# Fitting a nanobody to a helical face of YoeB

The helical face of the bacterial endoribonuclease YoeB poses a mixed chemical problem. Its exposed aliphatic side chains lie among arginines and a glutamate, so a binder has to cover a greasy surface while leaving the nearby charges paired or solvated.

Target sequence: MAVLFPPRDDPARLIVLDEQVLADLTYWIRTEPRTAMRIVQLIEHASRDPLQGIGKPEPLKHRGADYWSRRITQEHRLVYLVRSDRVVFIQARYHY

Starting nanobody (VHH): EVQLVESGGGLVQAGGSLRLSCVASGITLSGTLIAWYRQPPGNERDWVATIIRGLKLNADSVKGRFTVSRDNAKNTLYLQMNSLEPEDTATYYCWDQKDDIWGQGTLVTVSS

Predicted structure:
Amino acid sequence: MAVLFPPRDDPARLIVLDEQVLADLTYWIRTEPRTAMRIVQLIEHASRDPLQGIGKPEPLKHRGADYWSRRITQEHRLVYLVRSDRVVFIQARYHY
Amino acid sequence: EVQLVESGGGLVQAGGSLRLSCVASGITLSGTLIAWYRQPPGNERDWVATIIRGLKLNADSVKGRFTVSRDNAKNTLYLQMNSLEPEDTATYYCWDQKDDIWGQGTLVTVSS
């Protein structure tokens, strides 16, 4: 199930959150809420400019075309898929 | 000085509804993680619901029944509690993650 997170200024792309991202956010809220805040910040930045910005965006060529990651912490990554009309956030915990 | 004041608790019959408020002063709620916790009698505090920049998350035990929201103009966090059960009886607290500050709590008692 996906939750759309509305863009703030200029909606170039829709925000789609996979159920895994919602579960990961719940985990971070219970264990380290500052990390949950950072993940939401990364989602907002990636939805406006998926290929550059905070968190050292990197392509994940092993996952397939248009998969990207941004660094949450040294151990954890935000993984997302870039489409022409949307950004699909897949995972916000663990490292690939 | 950061202060959080909860209100809206009381006695309600099972199946009923209550709306709790947490009024903040000394901090702007829109710029912080703020959450609802509850402490049932004789038990530890447990997370209930959080709002982060518009994203609303709930504990499984209250999913579909409780809704967190925020009114930025009033600097107030809300918890709408529907379909209340006796197991929801607890003191409800709001918590500001940035300063690690708790309110004094508001008691909710759900009678069968």
């Amino acid at each position: 199930m996906a939750v759309l997170f509305p863009p703030r200024d200029d909606p170039a792309r829709l925000i789609v959150l996979d159920e895994q991202v919602l579960a990961d956010l719940t985990y971070w809220i219970r264990t380290e809420p500052r990390t949950a805040m950072r993940i939401v910040q990364l989602i907002e930045h990636a939805s406006r400019d998926p290929l550059q910005g905070i968190g050292k965006p990197e392509p994940l060529k092993h996952r397939g075309a248009d998969y990207w990651s941004r660094r949450i912490t040294q151990e954890h990554r935000l993984v997302y898929l870039v489409r022409s009309d949307r950004v699909v956030f897949i995972q916000a915990r663990y490292h690939y | 000085e950061v202060q959080l004041v909860e209100s809206g608790g009381g006695l309600v019959q099972a199946g009923g509804s209550l709306r709790l408020s947490c009024v903040a002063s000394g901090i702007t709620l829109s710029g912080t993680l703020i959450a609802w916790y509850r402490q049932p009698p004789g038990n530890e505090r447990d997370w209930v619901a959080t709002i982060i920049r518009g994203l609303k998350l709930n504990a499984d035990s209250v999913k579909g029944r409780f809704t967190v929201s925020r009114d930025n103009a009033k600097n107030t966090l809300y918890l709408q509690m529907n379909s209340l059960e006796p197991e929801d009886t607890a003191t409800y607290y709001c918590w500001d993650q940035k300063d690690d500050i708790w309110g004094q709590g508001t008691l909710v008692t759900v009678s069968s």

All structures and outcomes here were predicted by computer, and none was measured. Numbering is sequential along each chain and follows no antibody scheme.

At the start, binder framework residue Trp47 and CDR2 residues Thr50, Ile52 and Leu57 gathered around target Ile29. Binder Leu33 in CDR1 and Trp95 and Gln97 in CDR3 covered target Pro33. Salt bridges joined binder Asp46 to target Arg30 and binder Arg53 to target Glu44. Each mutant was made from the baseline, the best design at that point, and compared with it. All substitutions were in the binder.

## Ile52Val + Gln97Val

Ile52Val + Gln97Val ranked about level with the baseline and was not kept. The shorter Val52 lost target Ile29 but held Val40. Val97 retained the glutamine's contacts with target Pro33 and Arg34 and added Met37. Elsewhere, binder Leu33 reached target Ala36, binder Lys98 reached target Met37, and binder Tyr37 hydrogen-bonded to the backbone of target Ile29, all without net benefit.

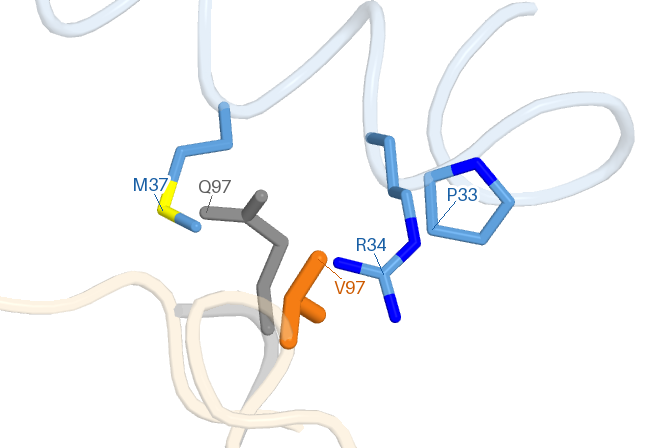
Gln97Val near target Pro33, Arg34 and Met37, with the old binder laid onto the new pose (old side chain gray, new orange, target residues blue). Only one of the repeated predictions is pictured each time, with dashes for its possible hydrogen bonds; some don't hold up in repeat predictions, and the text doesn't count them.

## Leu57Lys

Leu57Lys was predicted to destabilize the complex severely and was dropped. The leucine had rested against target Ile29, and the mutant could not be placed reliably. The likely cost was putting a charged amine on a hydrophobic patch.

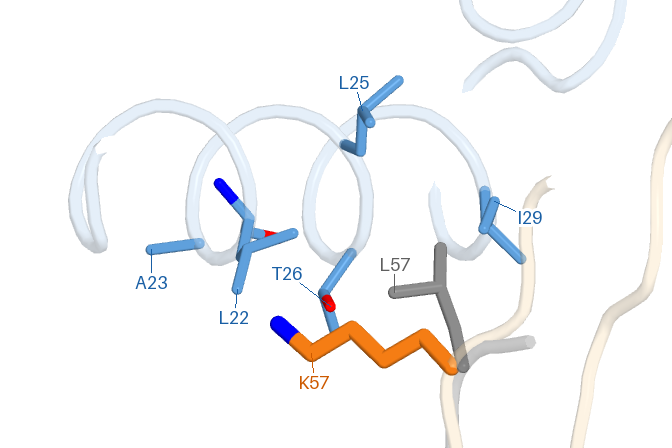
Leu57Lys laid onto the baseline pose, near target Leu22, Leu25, Thr26 and Ile29.

## Gly31Lys + Asn58Tyr

Gly31Lys + Asn58Tyr left predicted binding about unchanged, so the baseline stood. Position 31 in CDR1 only grazed target Met37 with either residue, and position 58 in CDR2 had no lasting contact. Binder Ile52 gained packing against target Met37, while binder Asp46 lost its salt bridge to target Arg30.

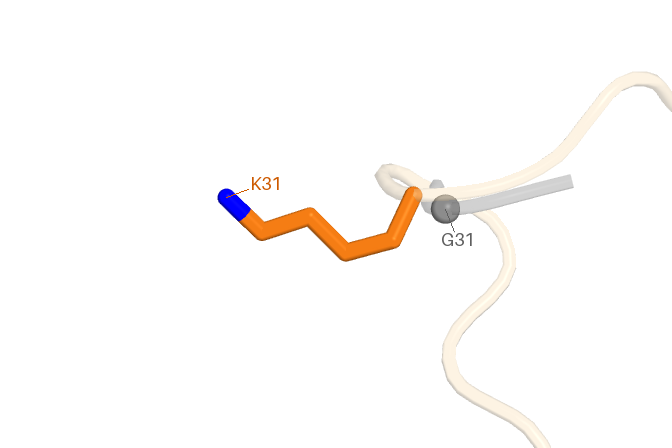
Gly31Lys, with no target residue close enough to draw.

## Ile52Val + Asp99Ser

Ile52Val + Asp99Ser ranked better and became the baseline. Val52 again gave up target Ile29 and stayed on Val40. Position 99 in CDR3 shed a negative charge but had no persistent contact before or after. The contacts did not explain the gain, and neither substitution was tested alone.

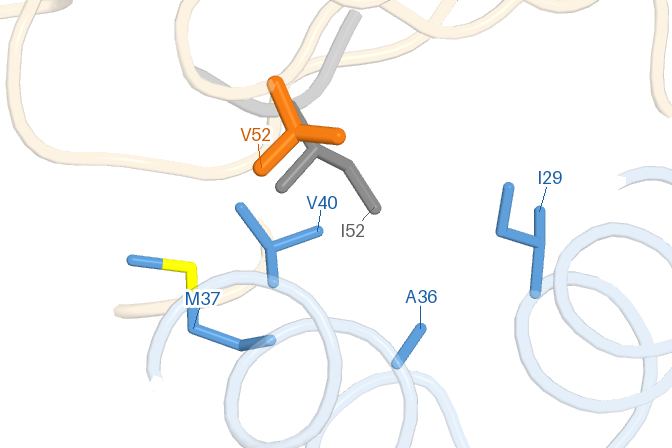
Ile52Val among target Ile29, Ala36, Met37 and Val40.

## Ile34Thr + Lys56Thr

Ile34Thr + Lys56Thr was predicted to boost binding and was carried forward. Neither position 34 in CDR1 nor 56 in CDR2 engaged the target consistently in either design. They adjoin binder Leu33 and Leu57, so an indirect effect on loop shape was possible.

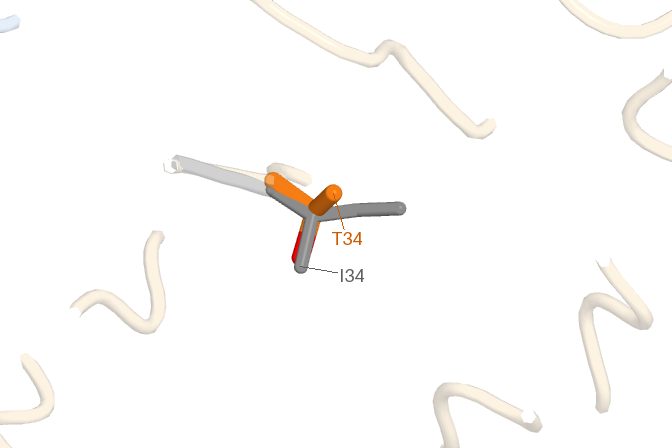
Ile34Thr, with no target residue within drawing range.

## Leu33Ile + Val52Gln

Leu33Ile + Val52Gln ranked far worse and was discarded. Leu33 had brushed target Pro33, Ala36 and Met37, and Val52 had covered target Val40. With no dependable pose for the mutant, the cause was uncertain: either a polar amide facing that valine or the new branching at 33 could have spoiled the fit.

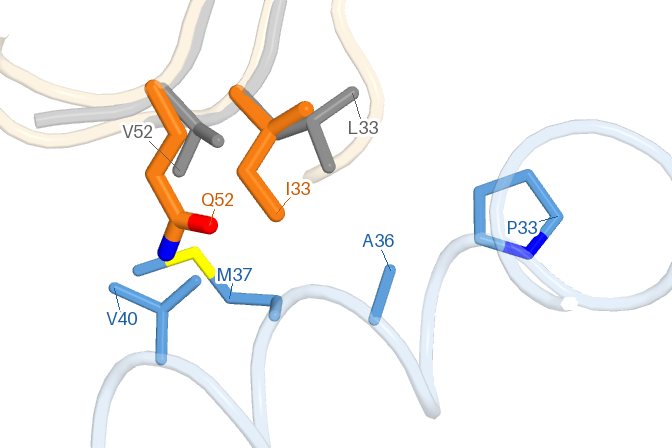
Leu33Ile + Val52Gln overlaid on the baseline pose, beside target Pro33, Ala36, Met37 and Val40.

## Thr50Arg + Arg53Leu

With Thr50Arg + Arg53Leu, the nanobody was predicted to bind far worse, and the baseline stayed. Thr50 had touched target Ile29, while Arg53 had lain against target Val40 and paired with Glu44. No reliable pose emerged. Leucine cannot form that salt bridge, and arginine at 50 probably brought bulk and charge to a nonpolar spot.

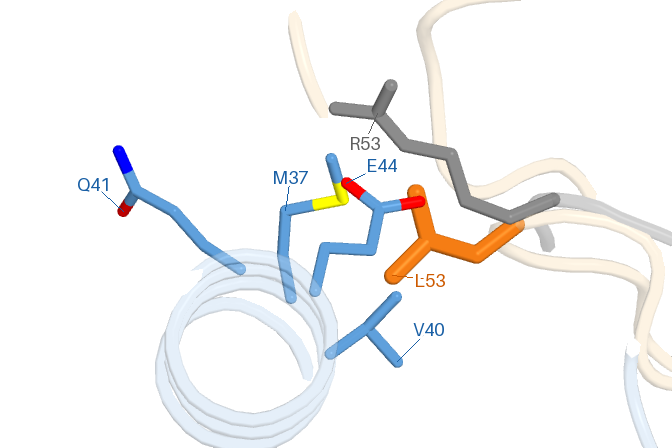
Arg53Leu laid onto the baseline pose, near target Val40, Gln41 and Glu44.

## Thr50Ser + Leu55Tyr + Leu57Asn

Thr50Ser + Leu55Tyr + Leu57Asn was predicted to diminish binding sharply and was set aside. In the baseline's CDR2, Thr50 met target Ile29, Leu55 met Leu17 on a target strand, and Leu57 met target Leu25 and Ile29. The mutant's placement was uncertain. All three replacements were more polar, which plausibly eroded this hydrophobic packing.

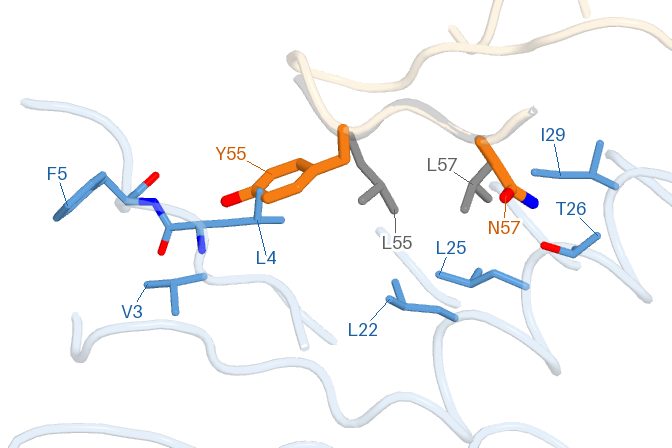
Leu55Tyr + Leu57Asn overlaid on the baseline pose, near target Leu4, Phe5, Leu25 and Ile29.

## Gly31Lys

Gly31Lys alone ranked far worse and was rejected. Like the glycine, the lysine only skimmed target Met37, but binder Leu55 lost its contact with target Leu17. The local contacts did not explain so large a drop, particularly as the substitution had been tolerated alongside Asn58Tyr in the starting design.

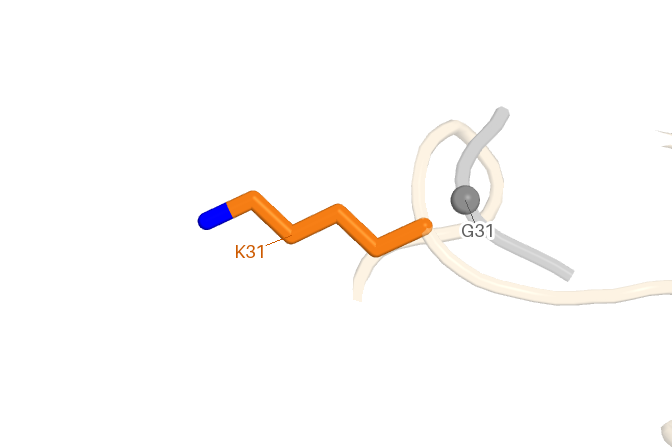
Gly31Lys, with no target residue near enough to show.

## Thr50Gly + Arg53His + Leu57Lys

Thr50Gly + Arg53His + Leu57Lys was predicted to destabilize the complex greatly and was not kept. It gave no trustworthy pose. Glycine removed a side chain that had touched target Ile29, and the shorter, mostly neutral histidine was unlikely to preserve the salt bridge to target Glu44. Lysine, replacing the leucine on target Leu25 and Ile29, had already been damaging alone.

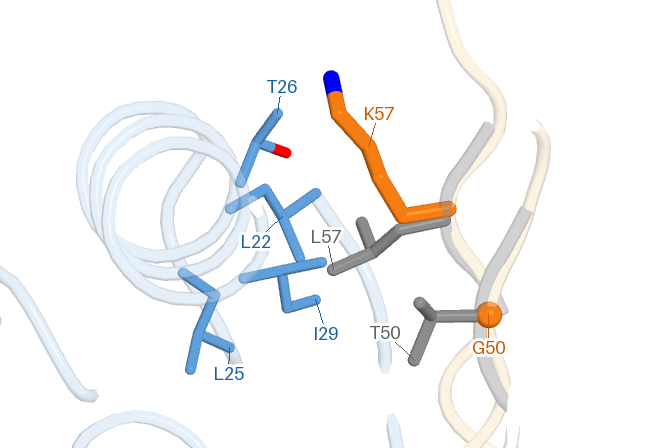
Thr50Gly + Leu57Lys laid onto the baseline pose, beside target Leu22, Leu25, Thr26 and Ile29.

## Leu33Met + Thr50Met

Leu33Met + Thr50Met ranked far worse, leaving the baseline in place. Leu33 had lightly touched target Pro33, Ala36 and Met37, with Thr50 against target Ile29. The mutant had no well-defined placement. Since methionine is nonpolar, length or flexibility seemed a likelier problem than polarity.

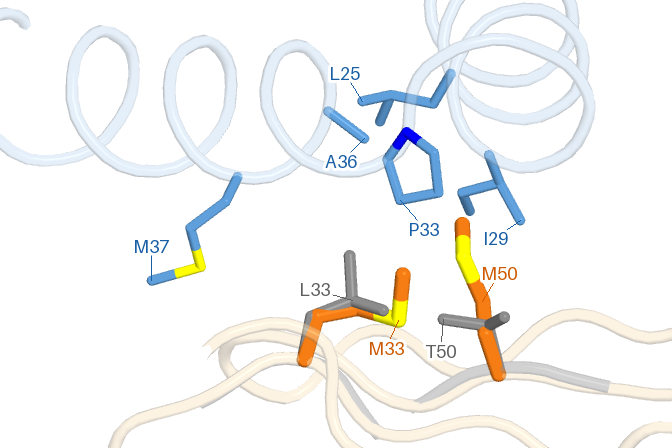
Leu33Met + Thr50Met overlaid on the baseline pose, near target Ile29, Pro33 and Met37.

## Leu57Phe

Leu57Phe was predicted to bind far better and became the baseline. The phenylalanine kept the leucine's packing against target Leu25 and Ile29 and extended it to Thr26. As the only substitution, it accounted for the gain. Its broad ring probably covered more of the nonpolar helix surface, consistent with lysine's poor showing here.

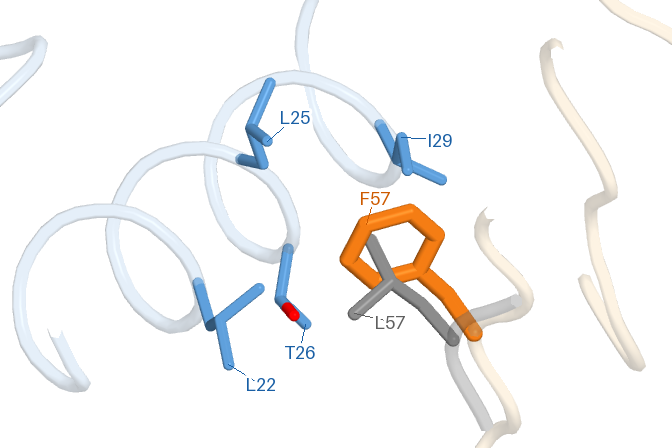
Leu57Phe beside target Leu22, Leu25, Thr26 and Ile29.

## Leu33Met + Val52Ser + Gln97Met

Leu33Met + Val52Ser + Gln97Met was predicted to diminish binding greatly and was dropped. Leu33 had contacted target Met37, Val52 target Val40, and Gln97 target Pro33 and Arg34. The mutant could not be positioned with confidence. Serine may have left target Val40 poorly covered, though either methionine could also have contributed.

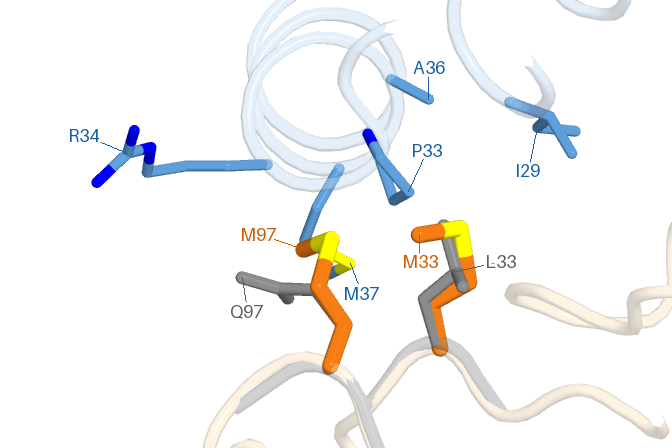
Leu33Met + Gln97Met laid onto the baseline pose, near target Pro33, Arg34 and Met37.

## Gly31Lys + Gln97Val

Gly31Lys + Gln97Val made little difference to the ranking and was not adopted. Position 31 stayed at the fringe of target Met37. Val97 preserved the packing against target Pro33 and Arg34 and added a backbone hydrogen bond to that arginine. Why Lys31 was tolerated again was unclear.

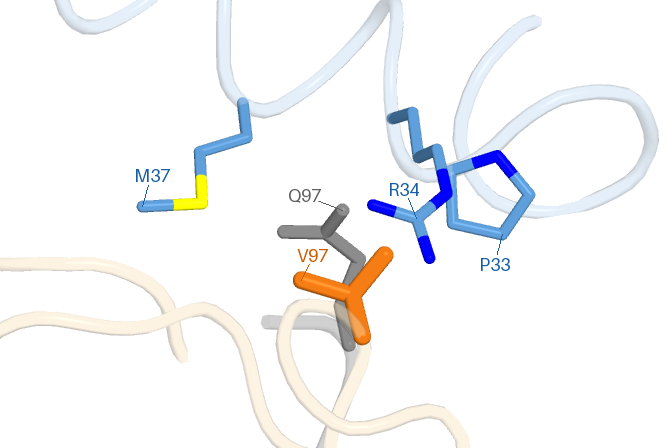
Gln97Val beside target Pro33, Arg34 and Met37.

## Gln97Val

On its own, Gln97Val also ranked about the same, and the baseline stood. The valine again kept target Pro33 and Arg34 and gained the backbone hydrogen bond, while binder Lys98 reached target Met37. Extra contacts did not guarantee better predicted binding.

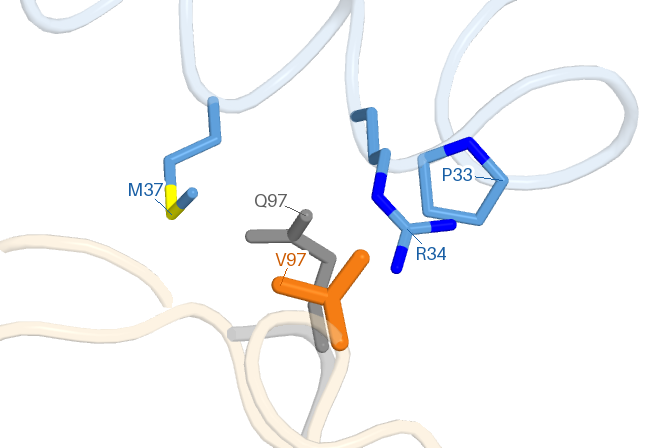
Gln97Val with target Pro33, Arg34 and Met37.

## Leu33Phe + Thr50Trp

Leu33Phe + Thr50Trp was predicted to bind far worse and was discarded. The original residues had met target Met37 and Ile29, respectively, and the mutant yielded no credible pose. One or both rings may have crowded the interface, suggesting that the room available at binder position 57 did not extend across the site.

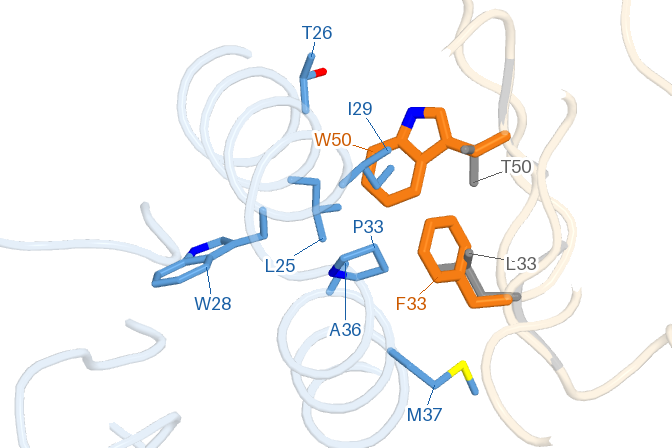
Leu33Phe + Thr50Trp overlaid on the baseline pose, near target Trp28, Ile29, Pro33 and Met37.

## Asn58Tyr + Gln97Val + Lys98Gln

Asn58Tyr + Gln97Val + Lys98Gln was predicted to stabilize the complex and was carried forward. Val97 held target Pro33 and Arg34, adding Met37 and the backbone hydrogen bond to Arg34. Position 58 still lacked a steady partner. Gln98 grazed target Arg34, where the lysine had made no lasting contact. Removing a positive charge near that arginine may have helped, but only Gln97Val had been tested alone, and it had been neutral.

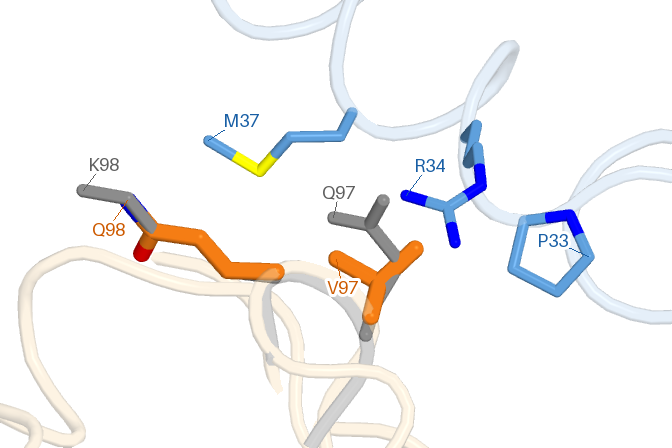
Gln97Val + Lys98Gln near target Pro33, Arg34 and Met37.

## Leu33Gly + Thr50Ile

Leu33Gly + Thr50Ile ranked far worse and was rejected. Glycine deleted the side chain that had covered target Met37, while isoleucine added bulk and removed a hydroxyl beside target Ile29. Either could have disturbed the fit, and no reliable pose was available to distinguish them.

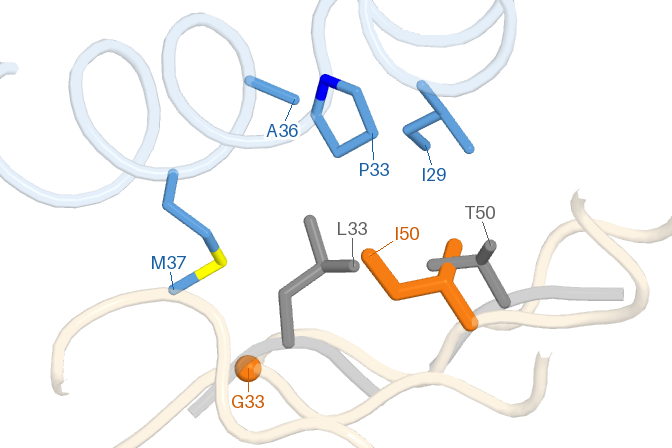
Leu33Gly + Thr50Ile laid onto the baseline pose, beside target Ile29, Pro33, Ala36 and Met37.

## Gly54Ile + Thr56Leu

Gly54Ile + Thr56Leu left predicted binding essentially unchanged and was not kept. Neither CDR2 position had made steady contact. Ile54 now reached target Leu4 and Phe5, while Leu56 remained unengaged, so this added packing outside the helical face brought no net gain.

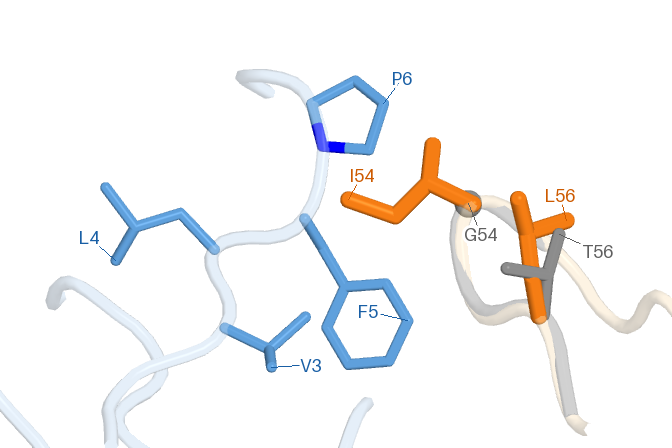
Gly54Ile + Thr56Leu near target Val3, Leu4, Phe5 and Pro6.

## Ile34Thr + Ile52Val + Lys56Thr + Leu57Phe + Asn58Tyr + Gln97Val + Lys98Gln + Asp99Ser

The best design carried these eight substitutions. It ranked far better than the start, and its interface was predicted with confidence.

Final sequence: EVQLVESGGGLVQAGGSLRLSCVASGITLSGTLTAWYRQPPGNERDWVATIVRGLTFYADSVKGRFTVSRDNAKNTLYLQMNSLEPEDTATYYCWDVQSDIWGQGTLVTVSS

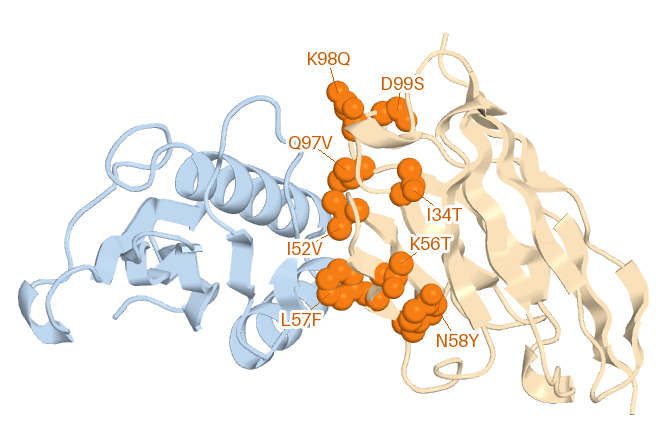
The whole final complex, with the target pale blue, the binder pale orange and the side chains that differ from the start as orange spheres.

The predictions favored closely fitted nonpolar cover for the helical face. The clearest preference was phenylalanine at binder position 57, over target Leu25, Thr26 and Ile29, with binder Trp47 and the small Thr50 also on Ile29. The binder's aliphatic Leu33, Val52 and Leu55 met target Met37, Val40 and Leu17, respectively. Binder Trp95 and Val97 covered target Pro33, although glutamine had served about equally at 97. Complementary charges completed the interface, with binder Arg53 paired to target Glu44 and binder Asp100 to target Arg34.

The predictions disfavored lysine at binder position 57 and, in one background, at 31. Every mutant that altered binder Leu33, Thr50 or Arg53, or made position 52 polar, ranked far worse, though each carried several substitutions. On balance, they favored keeping those three residues and a compact aliphatic side chain at 52, placing aromatic bulk at 57, and keeping charge off the patch around target Ile29.